User: The target is an ABM domain-containing protein from Actinomycetes, possibly just one domain of it: MITVLARLTSRPGEHESLLAVLTAYADHVKTERGTVVFQLFTEPESPRTVVAFEVYADQEALDEHSRSQQRVELGRHLEELVESASLSWLEPLAGHGLPITSPR
The starting minibinder is: SREERKRKVREIIKRILEKYGVDPEEADIALIFIDRPLPVKIYDLGDNAYVVNLTSGSPEFPNILIQILVKGVTKEKIEKIVEDLVKELQ

Here is the predicted structure of the unmutated complex.
Amino acid sequence: MITVLARLTSRPGEHESLLAVLTAYADHVKTERGTVVFQLFTEPESPRTVVAFEVYADQEALDEHSRSQQRVELGRHLEELVESASLSWLEPLAGHGLPITSPR
Amino acid sequence: SREERKRKVREIIKRILEKYGVDPEEADIALIFIDRPLPVKIYDLGDNAYVVNLTSGSPEFPNILIQILVKGVTKEKIEKIVEDLVKELQ
Repeated sequence: MITVLARLTSRPGEHESLLAVLTAYADHVKTERGTVVFQLFTEPESPRTVVAFEVYADQEALDEHSRSQQRVELGRHLEELVESASLSWLEPLAGHGLPITSPR
Repeated sequence: SREERKRKVREIIKRILEKYGVDPEEADIALIFIDRPLPVKIYDLGDNAYVVNLTSGSPEFPNILIQILVKGVTKEKIEKIVEDLVKELQ
């Protein structure tokens, strides 16, 4: 499994637009069989930041995600909306309770 | 400035595309500042179209994620384009 933790910090004044674009994109991700987890979080102490927790079954799944038309289109939106991004590649160690879901 | 660095990187990408006969106005280029490199990837979309992901890493252009959609190129040509991008930007 391939685990990525992404933090996307919007340009000033673009945080609501970033939320909308990423929320719509997350709806598309539900159709990707090899994407095991794609969970978005807000970060109250950094209000322009959205956190994405992403788990792909393997490299082929990540490659399918990365080349999808929706991801390519997302990249263009992110250039306009995002001031900076932070990415961490993570190795699973231990845990319980995945996937994580938002309350309504 | 960050926006000027993006502009310079975009100019370098367009120059490399032109070197290989690709009209830079036909390519989609997206640039995002990130804190660490991503692997260089070339994704075959079929119909002579490719998506390239790479990250700049030079002292002048540190840590800019680059996504390029290129159409109308062979596999051999996109590989040469990526080789030149890596040489100039990493």

Expert: All structures and binding effects here are computed predictions, so experiments might show something different.

User: The first variant makes L31->F, F33->Y, I34->V and S56->T in the binder. L31 and F33, in strand 1, hydrogen-bond through their backbones to the target's E79 and A85. Loop residue I34 rests against A85, while S56 has no lasting contact. What happens?

Expert: The modelled interface deteriorates, so the starting design remains the baseline. F31 lies against E79 without the backbone bond, V34 only grazes A85, and Y33 behaves like the phenylalanine. Looser contact along this stretch may be responsible, but no change is tested alone.

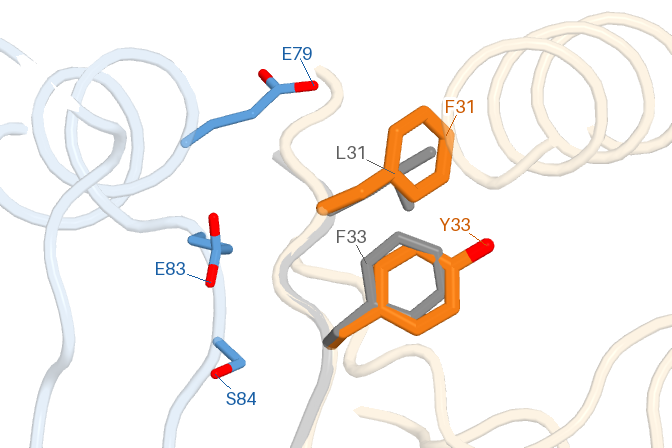
F33->Y and L31->F near the target's E79, E83 and S84, with old side chains gray, new ones orange and target residues blue. Here and below, any dashes link polar atoms that lie close in one sampled model; the discussion ignores those that don't recur across predictions.

User: What about A30->G with Y43->F? A30 in strand 1 brushes the target's G75, R76 and E79, and Y43 in strand 2 lies against D63, S66 and R67.

Expert: This is expected to be a weaker binder, and neither change is kept. F43 loses the target's R67, and the binder's V51 and Q67 lose contacts with V72. Glycine may loosen the strand, or the missing tyrosine hydroxyl may matter.

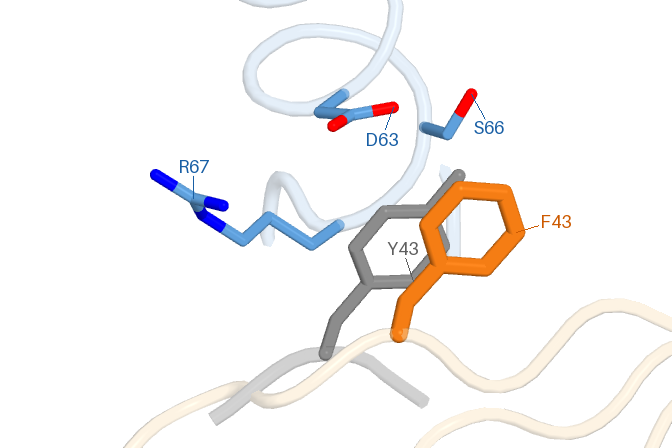
Y43->F beside the target's D63, S66 and R67.

User: Suppose we combine R2->Y, R10->F, I34->A and L38->N. In the binder's helix, R2 bonds to the backbone of target E83 and R10 forms a salt bridge with E79. In the loop, I34 touches A85 and L38 touches L87 and W89.

Expert: The variant is expected to be a far weaker binder and is dropped. It has no reliable predicted placement, so its contacts are unknown. Removing charged and hydrophobic anchors together plausibly costs too much.

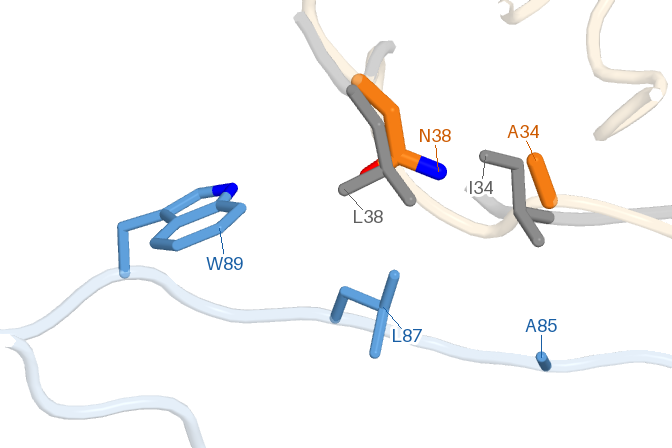
L38->N and I34->A, laid onto the earlier design's pose, near the target's A85, L87 and W89.

User: And D44->S alone? The binder's D44, in strand 2, just skims the target's R67.

Expert: The modelled interface is essentially unchanged, and D44 stays. Serine skims R67 too, which suggests that the negative charge contributes little here.

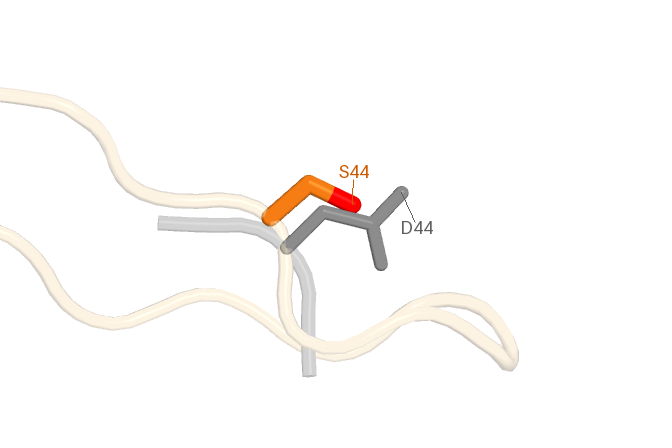
D44->S, with no target residue close enough to be drawn.

User: How does D28->E fare? D28, in the binder's strand 1, sits against the target's R76 and forms a salt bridge with it.

Expert: Predicted binding is about the same, so the baseline stands. Glutamate preserves both the packing and the salt bridge, probably because a flexible arginine can meet an acid of either length.

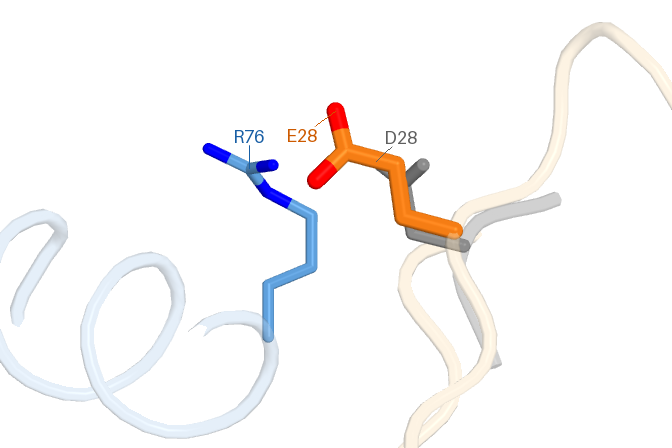
D28->E beside the target's R76.

User: Now take R10->Y, D28->W, L31->K and I34->L. The binder's R10 and D28 pair with the target's E79 and R76, L31's backbone bonds to E79, and I34 touches A85.

Expert: Together they make the modelled interface deteriorate, and they are discarded. W28 spreads over the target's V72, E73 and R76, L34 reaches A85 through L87, and K31 forms a salt bridge with E79. However, the original salt bridges are gone, as is the bond from binder D35 to S86. These polar losses may outweigh the added packing.

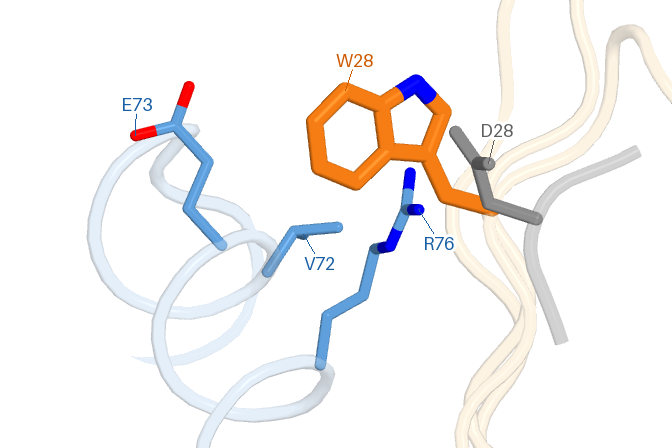
D28->W near the target's V72, E73 and R76.

User: What does L69->E do? The binder's L69, in strand 4, leans on the target's V72.

Expert: It is expected to give a stronger binder, and this becomes the baseline. E69 still touches V72 and adds a salt bridge with the target's R76, while binder Y43 gains a hydrogen bond to D63. The likely benefit in this setting is a long side chain that covers the valine yet ends in a polar group suited to its surroundings.

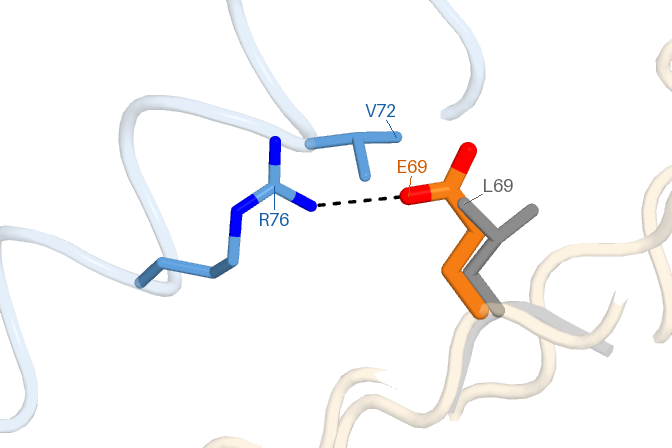
L69->E with the target's V72 and R76.

User: From there, consider R36->L and V51->I. The binder's loop residue R36 touches the target's L87 and bonds to its backbone, and V51 in strand 3 meets V72.

Expert: The modelled interface deteriorates, so both are left behind. L36 touches L87 but cannot make the side-chain hydrogen bond, and I51 reaches the target's R67 as well as V72. Elsewhere, the binder's L31, Y43 and E69 lose their polar links to E79, D63 and R76. The bulkier isoleucine might shift the fit, though its effect is not isolated.

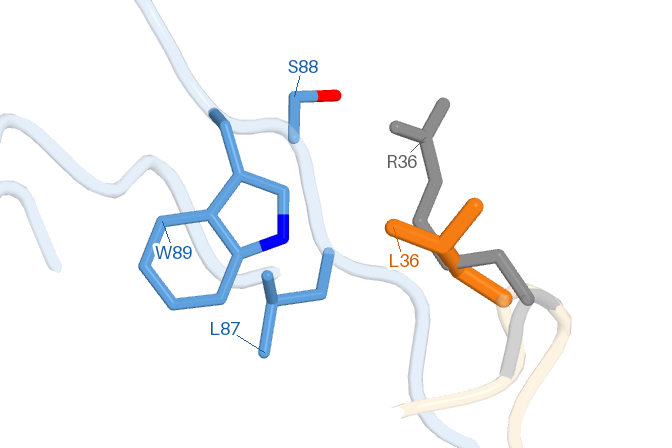
R36->L near the target's L87, S88 and W89.

User: What of R2->V, L31->S, I32->A and R36->E? The binder's R2 now only grazes target E83 and S84, L31 bonds to E79, I32 nestles against L78 and E79, and R36 bonds to L87.

Expert: A much weaker binder is expected, and the baseline holds. The prediction cannot place this variant on the target with confidence. Shrinking neighboring hydrophobic residues in strand 1 could undermine both the fold and its grip, but the charge changes may also contribute.

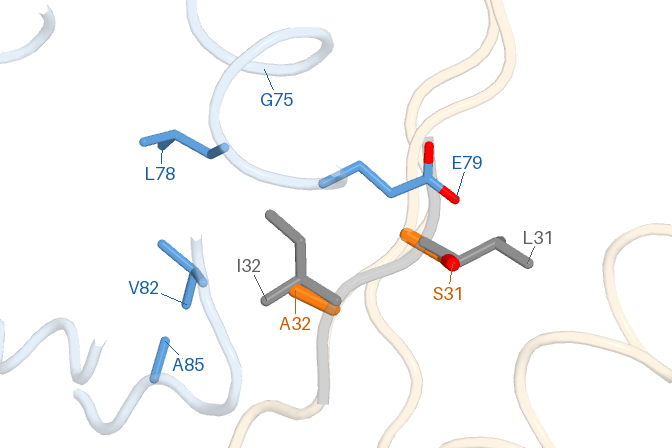
I32->A and L31->S near the target's G75, L78, E79, V82 and A85.

User: Another variant has D28->E, F33->Y, D35->E and E69->K. The binder's D28 and E69 both pair with target R76. F33 and loop residue D35 make backbone bonds to A85, and D35 also bonds to S86 and L87.

Expert: The modelled interface improves, and the whole set enters the baseline. E28 keeps its salt bridge with R76, while K69 gives that pairing up. Both touch V72 and hydrogen-bond to the target's Q69. Y33 and E35 retain the backbone bonds to A85, though the bonds to S86 and L87 disappear. The new links to Q69 may help, and position 69 evidently need not be acidic, but no single change can take the credit.

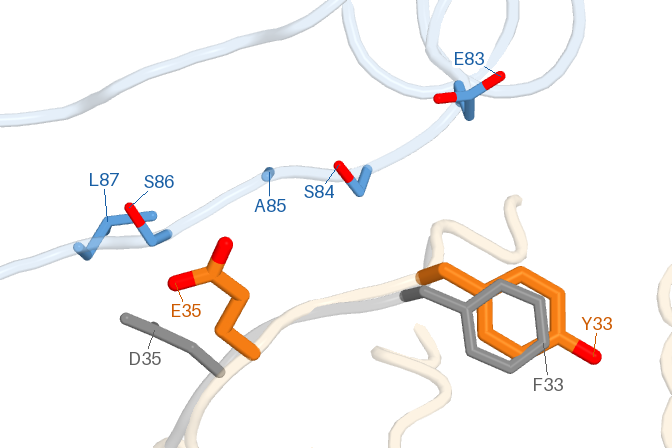
D35->E and F33->Y along the target's E83, S84, A85, S86 and L87.

User: How about L31->M and Q67->R? The binder's L31 has its backbone bond to target E79, and Q67 in strand 4 lightly touches R71 and G75.

Expert: This pair is expected to yield a weaker binder and is not adopted. M31 keeps the backbone bond. The new arginine bonds to the backbone of target S66 but presses against R71, so repulsion between positive charges is a plausible cause. Binder E28 also loses its bond to Q69.

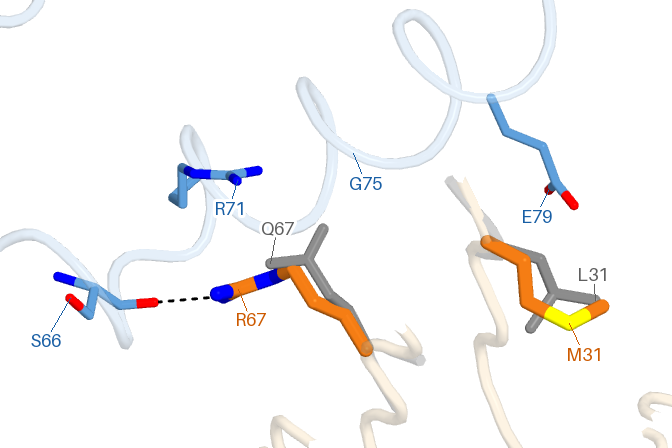
Q67->R and L31->M near the target's S66, R71, G75 and E79.

User: Next come R36->M, L38->R, Y43->F and K69->R. The binder's R36 bonds to target L87 and S88, L38 touches L87 and W89, Y43 covers D63, S66 and R67, and K69 meets Q69 and V72.

Expert: The modelled interface deteriorates sharply, leaving the baseline as it is. M36 makes no lasting contact, while the other new residues keep the same partners. Placing charged R38 against the target's hydrophobic L87 and W89 may be costly, though the contacts alone do not explain so large a drop.

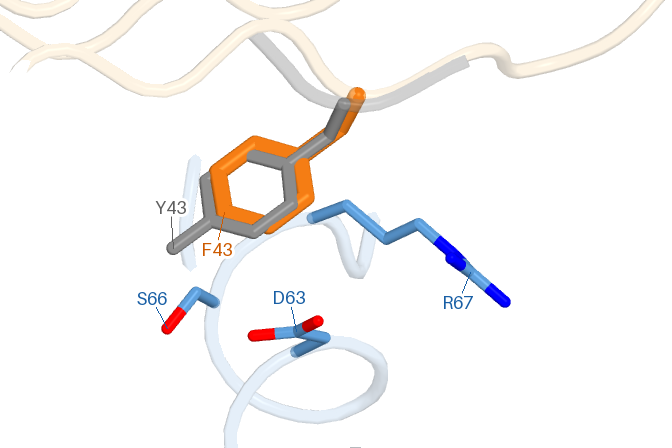
Y43->F against the target's D63, S66 and R67.

User: What about K41->G by itself? K41, in the binder's strand 2, has only a glancing contact with the target's Q59.

Expert: The result is expected to be a weaker binder, so lysine stays. G41 has no steady contact, but so small a loss hardly explains the outcome. Glycine may instead destabilize the strand that presents the binder's Y43.

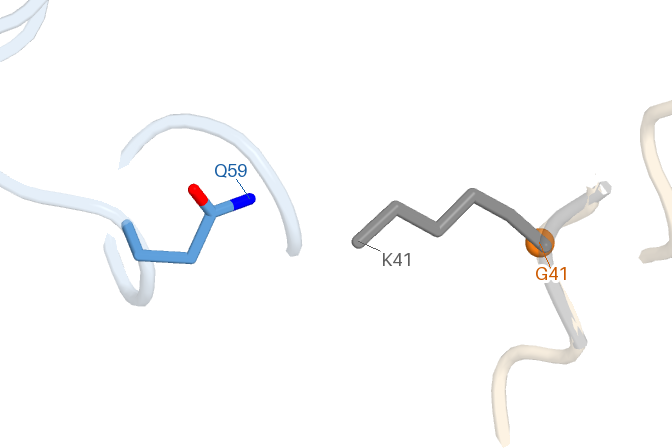
K41->G near the target's Q59.

User: And R36->K with N53->Y? The binder's R36 bonds to target L87 and S88, whereas N53 in strand 3 has no regular partner.

Expert: Here the modelled interface improves, making this the new baseline. Y53 settles against the target's S66 and hydrogen-bonds to its backbone, while K36 only brushes L87. Binder Y43 regains its bond to D63, and V51 and Q67 meet V72, although E28 loses Q69 and V72. The tyrosine probably helps by reaching farther than asparagine, but it is not tested separately.

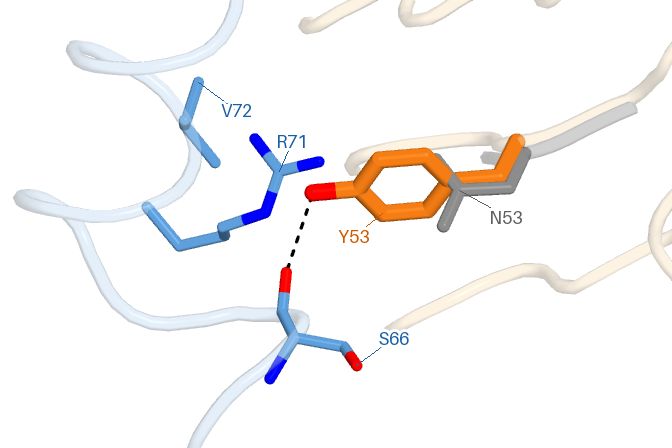
N53->Y near the target's S66, R71 and V72.

User: What follows from I34->T? The binder's I34 still rests against the target's A85.

Expert: A weaker binder is expected, and isoleucine is retained. T34 hydrogen-bonds to the backbone of A85, and binder E35 gains a bond to S86. Those bonds apparently do not make up for losing isoleucine's hydrophobic bulk.

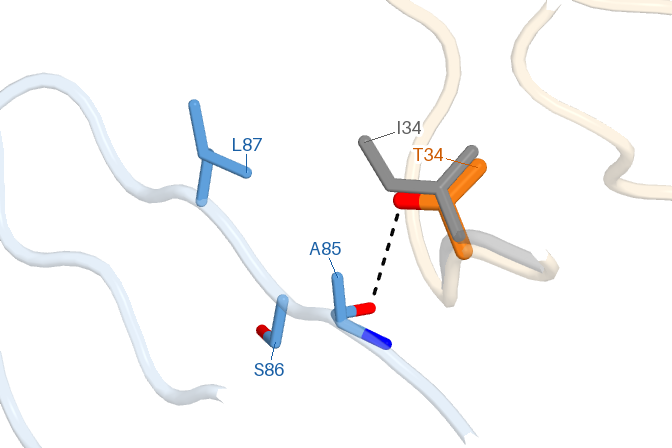
I34->T beside the target's A85, S86 and L87.

User: And A30->N? The binder's A30 now lies against the target's R76.

Expert: The modelled interface holds roughly steady, so alanine remains. N30 touches both G75 and R76, but binder Q67 loses its bond to the backbone of V72. Gains and losses may simply cancel.

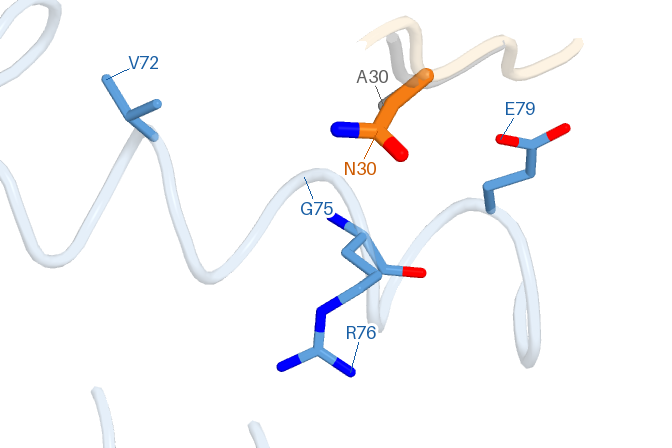
A30->N near the target's V72, G75, R76 and E79.

User: Which design comes out best?

Expert: The one carrying D28->E, F33->Y, D35->E, R36->K, N53->Y and L69->K. It is expected to be a far stronger binder than the start, and its interface is predicted with confidence.

Its sequence is: SREERKRKVREIIKRILEKYGVDPEEAEIALIYIEKPLPVKIYDLGDNAYVVYLTSGSPEFPNILIQIKVKGVTKEKIEKIVEDLVKELQ

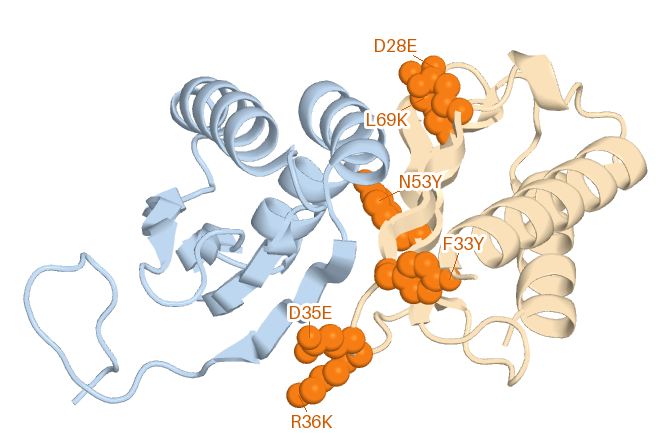
The final complex, with the target pale blue, the binder pale orange and side chains that differ from the start as orange spheres.

User: So what does this target want from a binder?

Expert: Along the target's strand, the predictions favor backbone pairing with A85 from binder positions 33 and 35, supported by isoleucine at 34. Hydrophobic I32 and L38 cover the target's L78 and L87, while L31 and R10 engage E79, although these preferences rest on combined changes.

Against the target's helices, they favor tyrosines at binder positions 43 and 53 near D63 and S66, an acid at 28 near R76, and V51, Q67 and a long, polar-tipped side chain at 69 around V72.

They argue against glycine in the binder's strands and against smaller or polar residues at 34. More tentatively, they disfavor positive charge beside the target's R71 and polar replacements for L38. Extra contacts alone do not ensure better predicted binding, particularly when they displace existing anchors.